# Side-chain replacements in an antibody Fv directed at a biotin carboxyl carrier protein

The target, the biotin carboxyl carrier protein subunit of *Bradyrhizobium* acetyl-CoA carboxylase, has the sequence: MPDIRIVTEVAGRVCAIPVQVGGSVADGDDVAIVEAMKMEIPVPSPAAGTIKSLLVKLDDVVAEGQAIAIVAS

The starting binder, an antibody Fv of 236 residues, has the sequence: VH: EVQLVESGGGLVKPGGSLRLSCAASGFTIGDYTMHWVRQTPEKRLEWVATIRAGDGDTYFPDSVKGRFTISRDNAKNSLYLQMNSLRAEDTAVYYCARENLSDGPILLTVVDVWGQGTTVTVSS VL: DIVMTQTPLSLSVTPGQPASISCKSSQRPQKIGVFKVYNWYLQKPGQSPQLLIYYKTYRASGVPDRFSGSGSGTDFTLKISRVEAEDVGVYYCMQHTYSSSTFGGGTKVEIK

Predicted complex (target, then binder):
Amino acid sequence: MPDIRIVTEVAGRVCAIPVQVGGSVADGDDVAIVEAMKMEIPVPSPAAGTIKSLLVKLDDVVAEGQAIAIVAS
Amino acid sequence: EVQLVESGGGLVKPGGSLRLSCAASGFTIGDYTMHWVRQTPEKRLEWVATIRAGDGDTYFPDSVKGRFTISRDNAKNSLYLQMNSLRAEDTAVYYCARENLSDGPILLTVVDVWGQGTTVTVSS
Amino acid sequence: DIVMTQTPLSLSVTPGQPASISCKSSQRPQKIGVFKVYNWYLQKPGQSPQLLIYYKTYRASGVPDRFSGSGSGTDFTLKISRVEAEDVGVYYCMQHTYSSSTFGGGTKVEIK
């Protein structure tokens, strides 16, 4: 099974990371939360798997389309 | 040691006003999102105000919007709740509370520290 | 508006027996995805509320492992594997967002 790149659809600041490397996620689980324009916008996993790596940390400023995490399914 | 101490509660008539204070110690209040939460005589918990860290944006439920305001004074390290047009249903114990980063394996904010509360009674 | 419904309203438990408290969040019409955090609080007699479980399943620092949280979607459960005298109090579930918080109605736990 190929790894899945989790990308943000919005630019903003990473304000929460509710997962850890080695942790499991289900389809639709939040991997990171991006604050933009006074909103907290979740970045979900599109599939179940295991967090292989986190490419961002708390307070990072991210661009639209930027990779946040790698999920191994 | 992180502490929150509320004061300013008391007896007030309907339509009156009261200002609650919350003194913070062990942390800088302006760096954290802060909340007021009240506990009614029936022991229900109701959120009543938020002030965000940084920009200081405020949020209120419809039940108190327009009557309550929340503010902070960073020099005094204190949080305030101004309550106007008080009603009998505002009778409660009022807590201030801090939102902080979790200390577990995941990184998100949680409401982690509460004060001991101050009692407001609105009665004729 | 979100409503958090807790059941039961009260429990009377023999020491050493398990306890289970349920919380259900109402569903809303769809809007832009909003991050929601589901927490559990315990208020012991004469004390202020204290954080017990955050984000459905994570124990706050210092919380004994006899407490566990679970849930998916809108349904959440707090379990105490063996109730002790110090566990007496009122338990509240909570939904927390950037701009609002909503508490359940509370579950009183007593020792019989």
């Amino acid at each position: 099974m190929p790894d899945i790149r989790i990308v943000t659809e919005v630019a903003g600041r990473v304000c929460a990371i509710p997962v850890q490397v080695g942790g499991s996620v289900a389809d639709g689980d939040d991997v990171a939360i991006v604050e933009a324009m006074k909103m907290e916008i979740p970045v979900p996993s599109p599939a179940a798997g295991t967090i292989k790596s986190l490419l961002v940390k708390l307070d990072d400023v991210v661009a639209e389309g930027q990779a946040i995490a790698i999920v191994a399914s | 040691e992180v502490q929150l101490v509320e004061s300013g509660g008391g007896l007030v008539k309907p339509g009156g006003s009261l200002r609650l204070s919350c003194a913070a110690s062990g942390f800088t209040i302006g760096d954290y999102t802060m909340h007021w939460v009240r506990q009614t005589p029936e022991k229900r918990l109701e959120w009543v105000a938020t002030i965000r860290a940084g920009d200081g944006d405020t949020y209120f439920p419809d039940s108190v919007k327009g009557r309550f305001t929340i503010s902070r004074d960073n020099a005094k390290n204190s949080l305030y709740l101004q309550m106007n047009s008080l009603r009998a249903e505002d009778t409660a114990v009022y807590y201030c509370a801090r939102e902080n980063l979790s200390d577990g394996p995941i990184l998100l904010t949680v409401v982690d520290v509460w004060g001991q509360g101050t009692t407001v009674t609105v009665s004729s | 508006d979100i409503v958090m419904t807790q059941t039961p309203l009260s429990l009377s438990v023999t020491p050493g027996q398990p306890a289970s408290i349920s919380c259900k969040s109402s569903q809303r019409p769809q809007k832009i995805g909003v991050f929601k955090v589901y927490n559990w609080y315990l208020q012991k007699p004469g004390q202020s509320p204290q954080l017990l479980i955050y984000y459905k399943t994570y124990r706050a620092s210092g919380v004994p492992d006899r407490f566990s949280g679970s849930g998916s979607g809108t349904d959440f459960t707090l379990k105490i594997s063996r109730v002790e005298a110090e566990d007496v109090g009122v338990y509240y579930c909570m939904q927390h967002t950037y701009s609002s918080s909503t508490f359940g109605g509370g579950t009183k736990v007593e020792i019989k």

Binder residues carry the prefix H: for the heavy chain or L: for the light chain, and target residues carry none. Numbering is sequential along each chain. All structures and effects on binding are computed rather than measured, and may be mistaken.

The site comprises the strand residues Ala16, Ile17, Ile33, Met39, Glu40, Ile41, Pro42 and Leu58, and the loop residues Pro18, Val19, Gln20, Asp30 and Lys38. In the starting design, CDR-H3 lies along Ile17 to Gln20 and reaches Leu58, while the light chain meets Pro18, Ile33, Lys38, Glu40 and the nearby Glu35. Each mutant is made from the best design so far, called the reference, and compared with it.

## L:Tyr55Leu

L:Tyr55, in CDR-L2, rests against Pro18. Introduced into the starting design, L:Tyr55Leu produces a predicted loss in binding. The mutant cannot be placed reliably on the target, so its contacts are unknown. Aromatic rings often stack well on proline, and leucine may lack the flat face needed here. Tyrosine stays.

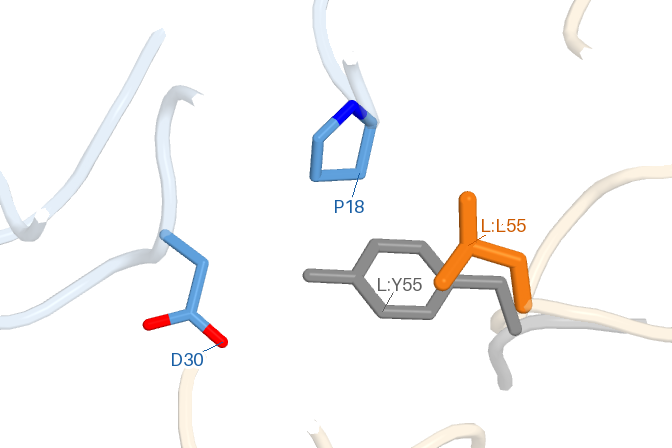
L:Tyr55Leu beside Pro18 and Asp30, with the old side chain in gray, the new one in orange and target residues in blue. These views use one predicted model apiece and draw its polar contacts as dashes; the text follows the consensus of the predictions, so the two can differ.

## L:Tyr98Asp

L:Tyr98, in CDR-L3, hydrogen-bonds to Glu35 and lies against Lys38 and Glu40. If L:Tyr98Asp is applied, binding is expected to go down. No dependable model of the complex emerges. Aspartate probably offers too little nonpolar surface, and its charge may be unwelcome near the glutamates. The reference is unchanged.

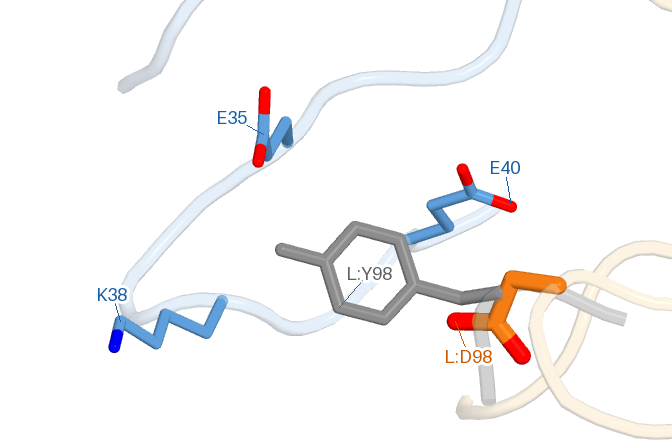
L:Tyr98Asp with Glu35, Lys38 and Glu40 of the target.

## L:Phe35His

L:Phe35, in CDR-L1, contacts Ile33. Binding is evaluated for L:Phe35His, which is predicted to hurt it. The bound arrangement becomes uncertain, but a smaller, more polar ring is plausibly a poorer partner for an isoleucine side chain. Phenylalanine is retained.

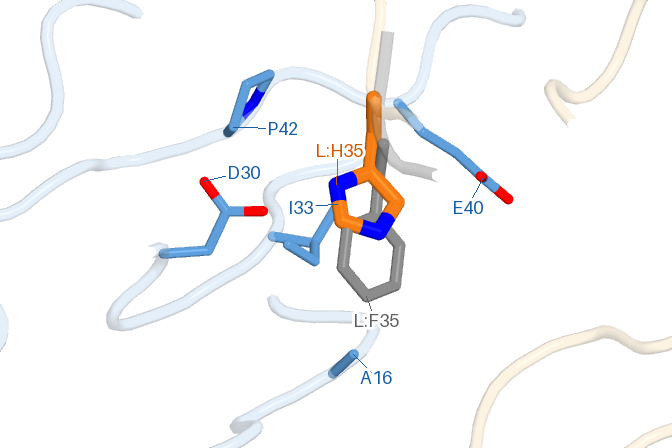
L:Phe35His among Ala16, Asp30, Ile33, Glu40 and Pro42.

## L:Lys36Pro

L:Lys36, also in CDR-L1, has no persistent contact with the target. L:Lys36Pro gives a worse predicted binder, with no well-defined position on the target, and is dropped. Direct contacts do not explain the loss. Proline restricts the backbone and removes an amide hydrogen, so it may distort the loop that carries L:Phe35.

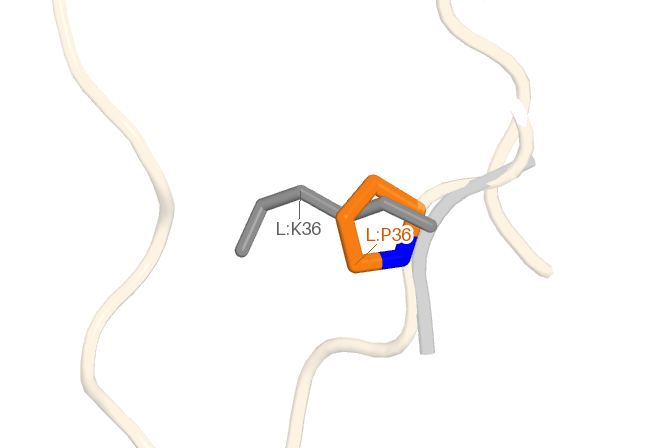
L:Lys36Pro laid onto the reference pose, with no target residue close enough to draw.

## L:Tyr55Trp

This replacement enlarges the CDR-L2 ring that meets Pro18. When L:Tyr55Trp is introduced into the reference, modelled binding declines, and the placement of the Fv is unresolved. Since leucine also fares worse, the position appears to depend on the size, shape or hydroxyl of tyrosine, which is kept. Aromatic character alone seems insufficient.

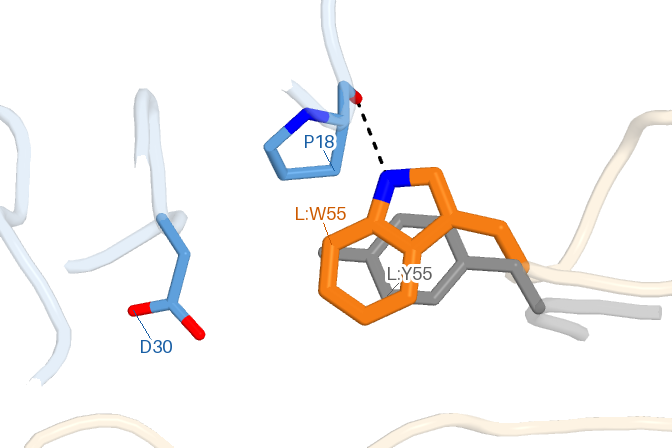
L:Tyr55Trp near Pro18 and Asp30.

## L:Tyr98Asn

A small neutral amide replaces the tyrosine that contacts Glu35, Lys38 and Glu40. In the L:Tyr98Asn mutant, the predicted hold on the target is weaker, and no new contacts can be assigned with confidence. Asparagine and aspartate both lose ground, which suggests that a short polar side chain is unsuitable whatever its charge. The starting design remains the reference.

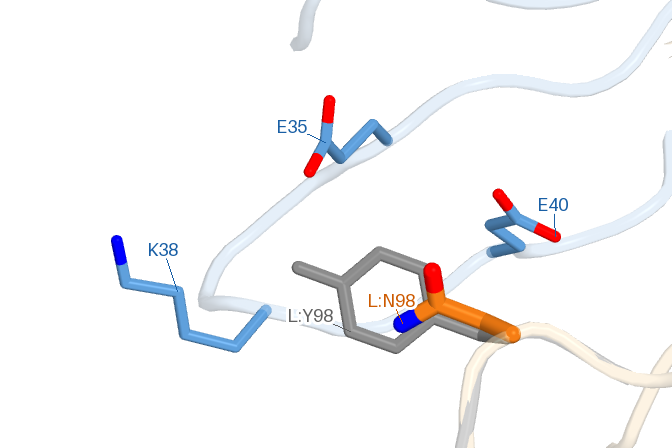
L:Tyr98Asn laid onto the reference pose, with Glu35, Lys38 and Glu40.

## H:Leu108Ile

H:Leu108, in CDR-H3, only grazes Ala16 and Pro18. Introduced into the reference, H:Leu108Ile produces a large predicted gain in binding. The isoleucine sits against Pro18. The two side chains are isomers, so shape is the likely cause: branching at the β-carbon may bring nonpolar surface closer to the proline and steady the loop. This mutant becomes the reference.

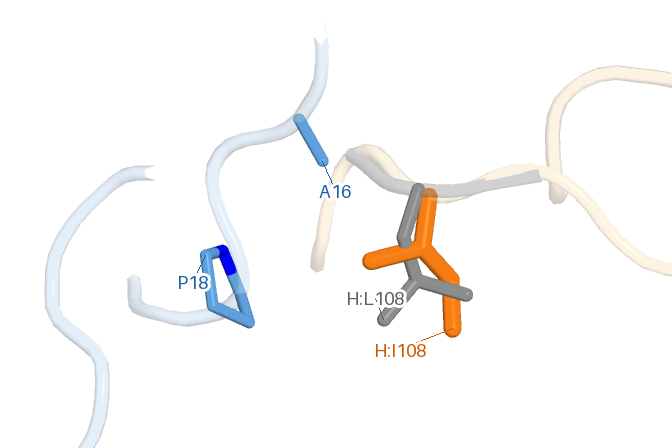
H:Leu108Ile beside Ala16 and Pro18.

## L:Val34Asn

L:Val34, in CDR-L1, makes marginal contact with Glu40 and Pro42. If L:Val34Asn is applied, binding is expected to stay roughly flat. The asparagine forms a main-chain hydrogen bond with the backbone of Glu40, but a salt bridge between H:Arg52 and Glu40 is lost. These changes may offset each other, and the replacement is not carried forward.

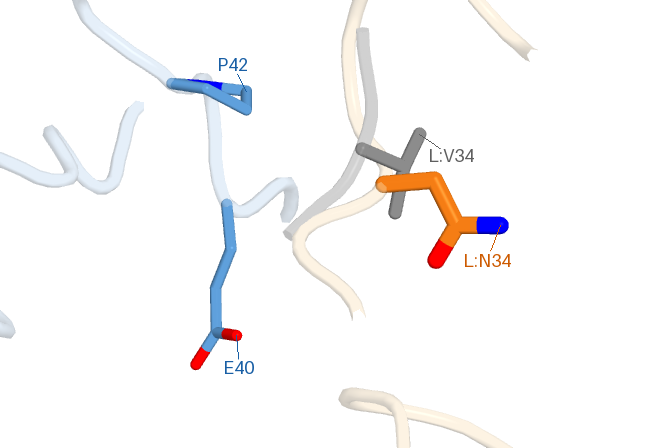
L:Val34Asn with Glu40 and Pro42.

## H:Arg52Pro

H:Arg52, in CDR-H2, forms that salt bridge with Glu40 in the reference. Binding is evaluated for H:Arg52Pro, which is predicted to hurt it severely. The mutant has no trustworthy bound geometry. Proline removes the positive charge and may also deform the loop, and this mutant cannot separate the two effects. Arginine stays.

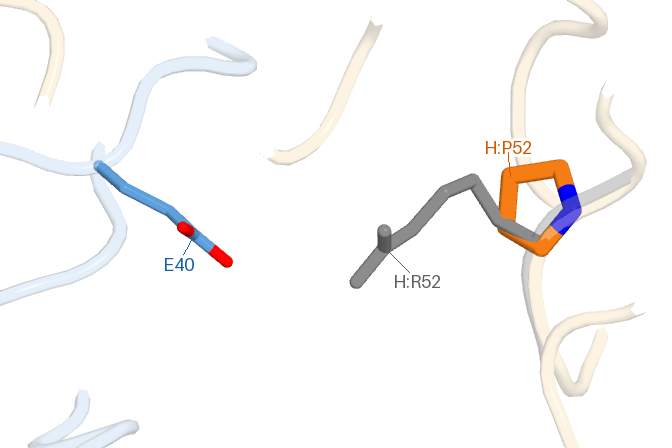
H:Arg52Pro laid onto the reference pose, with Glu40.

## H:Pro105Asp

H:Pro105, in CDR-H3, lies against Gln20. H:Pro105Asp yields a worse predicted binder and is set aside. Aspartate still meets Gln20, but L:Phe35 loses the contact it makes with Pro18 in the reference. The rigid proline may help hold CDR-H3 in a shape that also lets the light chain seat well.

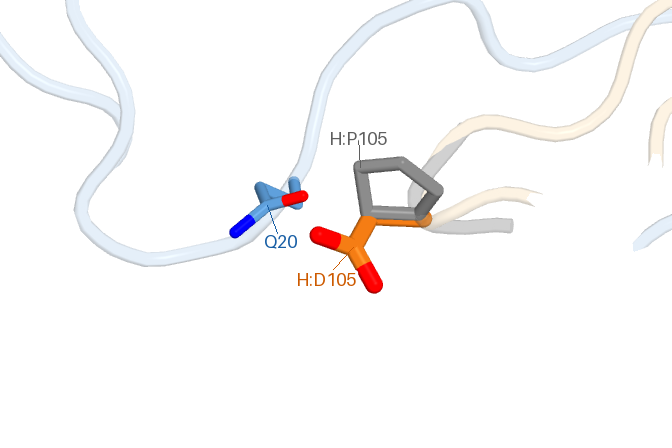
H:Pro105Asp next to Gln20.

## L:Phe35Ile

In the current reference, L:Phe35 contacts Pro18, Ile33 and Glu40, and its backbone hydrogen-bonds to that of Glu40. When L:Phe35Ile is introduced, computed binding declines sharply, and the binding mode is left in doubt. Histidine keeps a ring and isoleucine keeps hydrophobicity, yet neither substitutes, so the position probably needs both properties together. The reference stands.

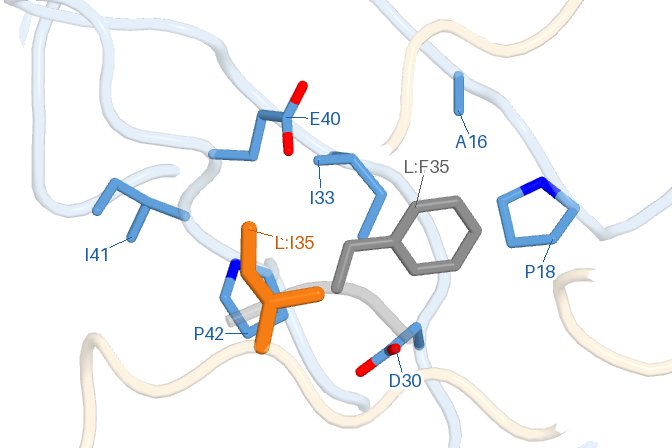
L:Phe35Ile among Ala16, Pro18, Asp30, Ile33, Glu40, Ile41 and Pro42.

## H:Leu107Tyr

H:Leu107, in CDR-H3, rests on Ile17 and shares a backbone hydrogen bond with it. In the H:Leu107Tyr mutant, the predicted hold on the target is essentially unchanged. Tyrosine preserves the hydrogen bond and leans on Leu58 instead. The tolerance may reflect a main-chain interaction that either bulky residue can supply. The reference keeps leucine.

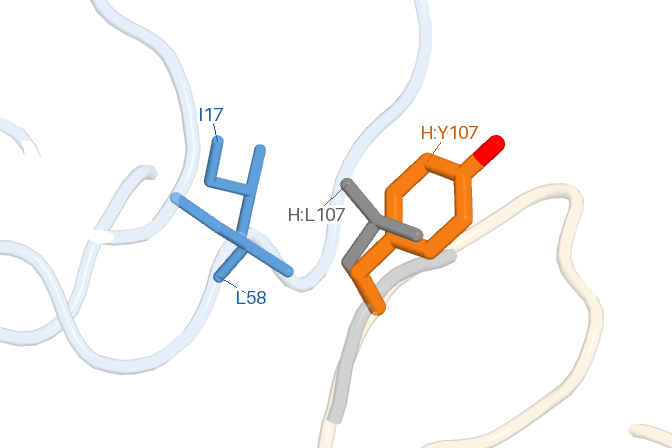
H:Leu107Tyr with Ile17 and Leu58.

## L:Val37Arg

L:Val37, in CDR-L1, makes no consistent contact with the target. Introduced into the reference, L:Val37Arg produces a large gain in predicted binding. The arginine forms a salt bridge with Glu40. Its long side chain probably spans a gap that valine cannot, delivering a complementary charge to the carboxylate. This mutant, which also carries H:Leu108Ile, becomes the reference.

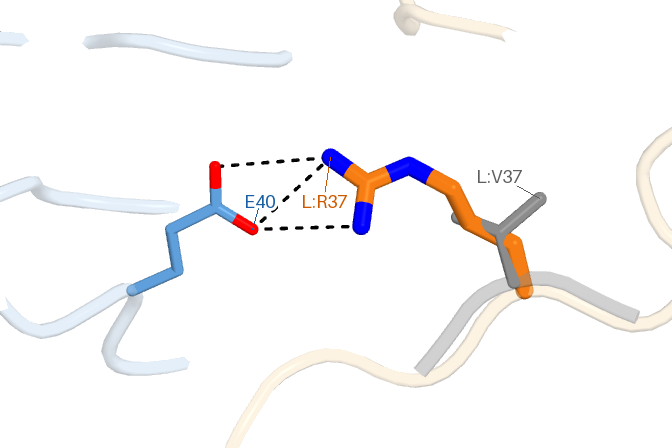
L:Val37Arg beside Glu40.

## L:Tyr98Leu

L:Tyr98 now lies along Lys38, Met39 and Glu40, without its earlier hydrogen bond to Glu35. If L:Tyr98Leu is applied, binding is expected to stay about level. Leucine keeps the contact with Glu40, while L:Ile32 in CDR-L1 loses its contact with Met39. Nonpolar bulk may be what aspartate and asparagine lack, although those mutants derive from an earlier reference and the comparison is indirect. Tyrosine is retained.

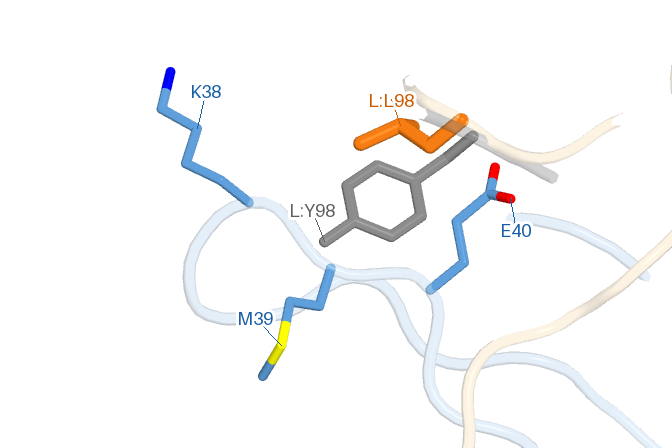
L:Tyr98Leu with Lys38, Met39 and Glu40.

## L:Arg37His

L:Arg37 pairs with Glu40 in the reference. Binding is evaluated for L:Arg37His, which is predicted to weaken it. Histidine finds no lasting partner on the target, and the contacts of L:Ile32 with Met39 and L:Phe35 with Pro18 also disappear. Shorter and mostly uncharged at neutral pH, histidine supports the inference that reach and charge matter here, perhaps also for positioning CDR-L1. Arginine stays.

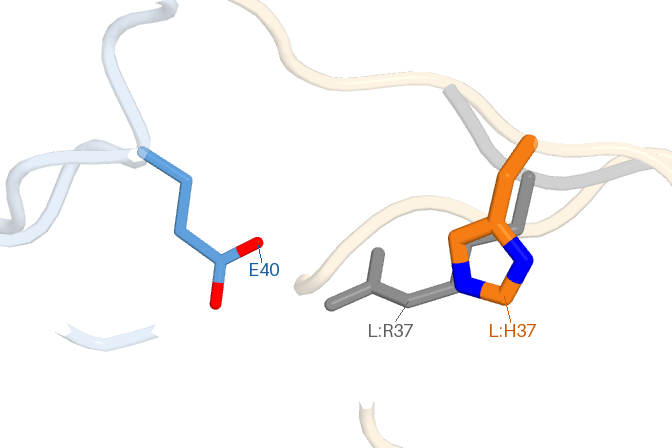
L:Arg37His near Glu40.

## L:Gly33Lys

L:Gly33, in CDR-L1, brushes Glu40, Ile41 and Pro42. L:Gly33Lys gives a better predicted binder and becomes the reference. Lysine touches the same residues just as lightly, so the contacts do not explain the gain. Longer-range attraction to acidic target residues or reduced loop flexibility might contribute.

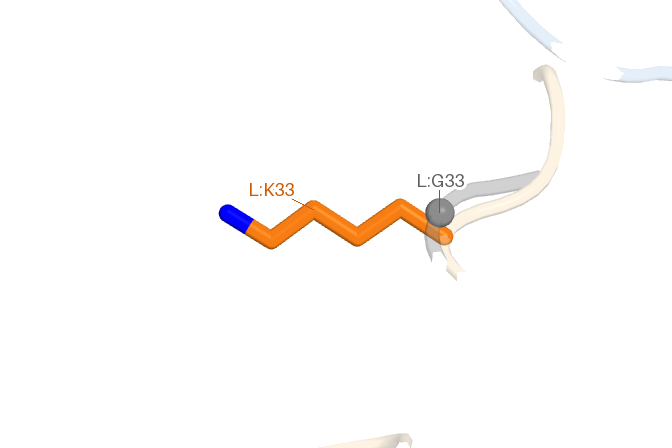
L:Gly33Lys, with no target residue near enough to be drawn.

## H:Tyr32His

H:Tyr32, in CDR-H1, does not engage the target in any sustained way. When H:Tyr32His is introduced into the reference, predicted binding holds about steady. Histidine likewise makes no stable contact, as would fit a position outside the interface. The replacement is not carried forward.

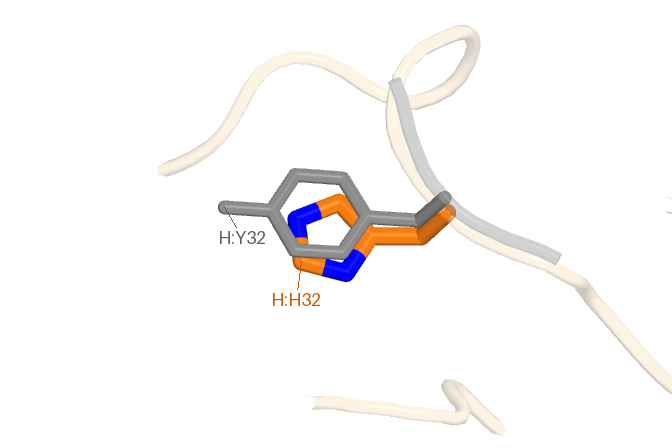
H:Tyr32His, with no target residue close enough to show.

## The design combining H:Leu108Ile, L:Val37Arg and L:Gly33Lys

The best design of the series carries these three replacements and has the sequence: VH: EVQLVESGGGLVKPGGSLRLSCAASGFTIGDYTMHWVRQTPEKRLEWVATIRAGDGDTYFPDSVKGRFTISRDNAKNSLYLQMNSLRAEDTAVYYCARENLSDGPILITVVDVWGQGTTVTVSS VL: DIVMTQTPLSLSVTPGQPASISCKSSQRPQKIKVFKRYNWYLQKPGQSPQLLIYYKTYRASGVPDRFSGSGSGTDFTLKISRVEAEDVGVYYCMQHTYSSSTFGGGTKVEIK

It is predicted to bind far better than the starting design, and its interface is modelled with confidence. CDR-H3 covers Ile17 to Gln20 and Leu58, with L:Phe35 and L:Tyr55 joining it around Pro18. At the charged part of the site, H:Arg52 and L:Arg37 form salt bridges with Glu40, and H:Asp57 in CDR-H2 forms one with Lys38. L:Ile32 and L:Tyr98 rest against the intervening Met39.

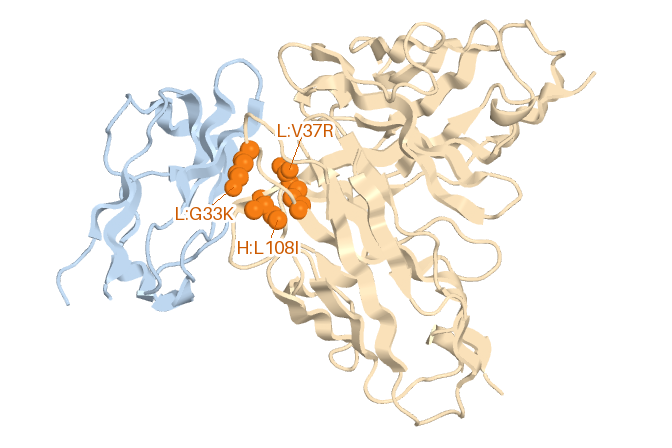
The whole final complex, with the target in pale blue, the binder in pale orange and the side chains that differ from the start as orange spheres.

The predictions favor closely fitted nonpolar side chains around Pro18 and Ile33: the β-branched H:Ile108, the hydrophobic ring of L:Phe35 and the phenolic ring of L:Tyr55. H:Ile106 on Pro18 and Val19, and H:Leu101 on Leu58, extend this surface, although neither is varied here. Proline is preferred to aspartate at H:105, while H:107 accepts leucine or tyrosine with its backbone bond to Ile17 intact.

Around Glu40, the predictions favor long, positively charged side chains from both chains, H:Arg52 and L:Arg37. They also favor a bulky residue such as tyrosine or leucine at L:98 and, for less clear reasons, lysine over glycine at L:33. They count against giving up either arginine, putting short polar residues at L:98, exchanging the rings at L:35 and L:55 even for broadly similar side chains, and introducing proline at H:52 or L:36.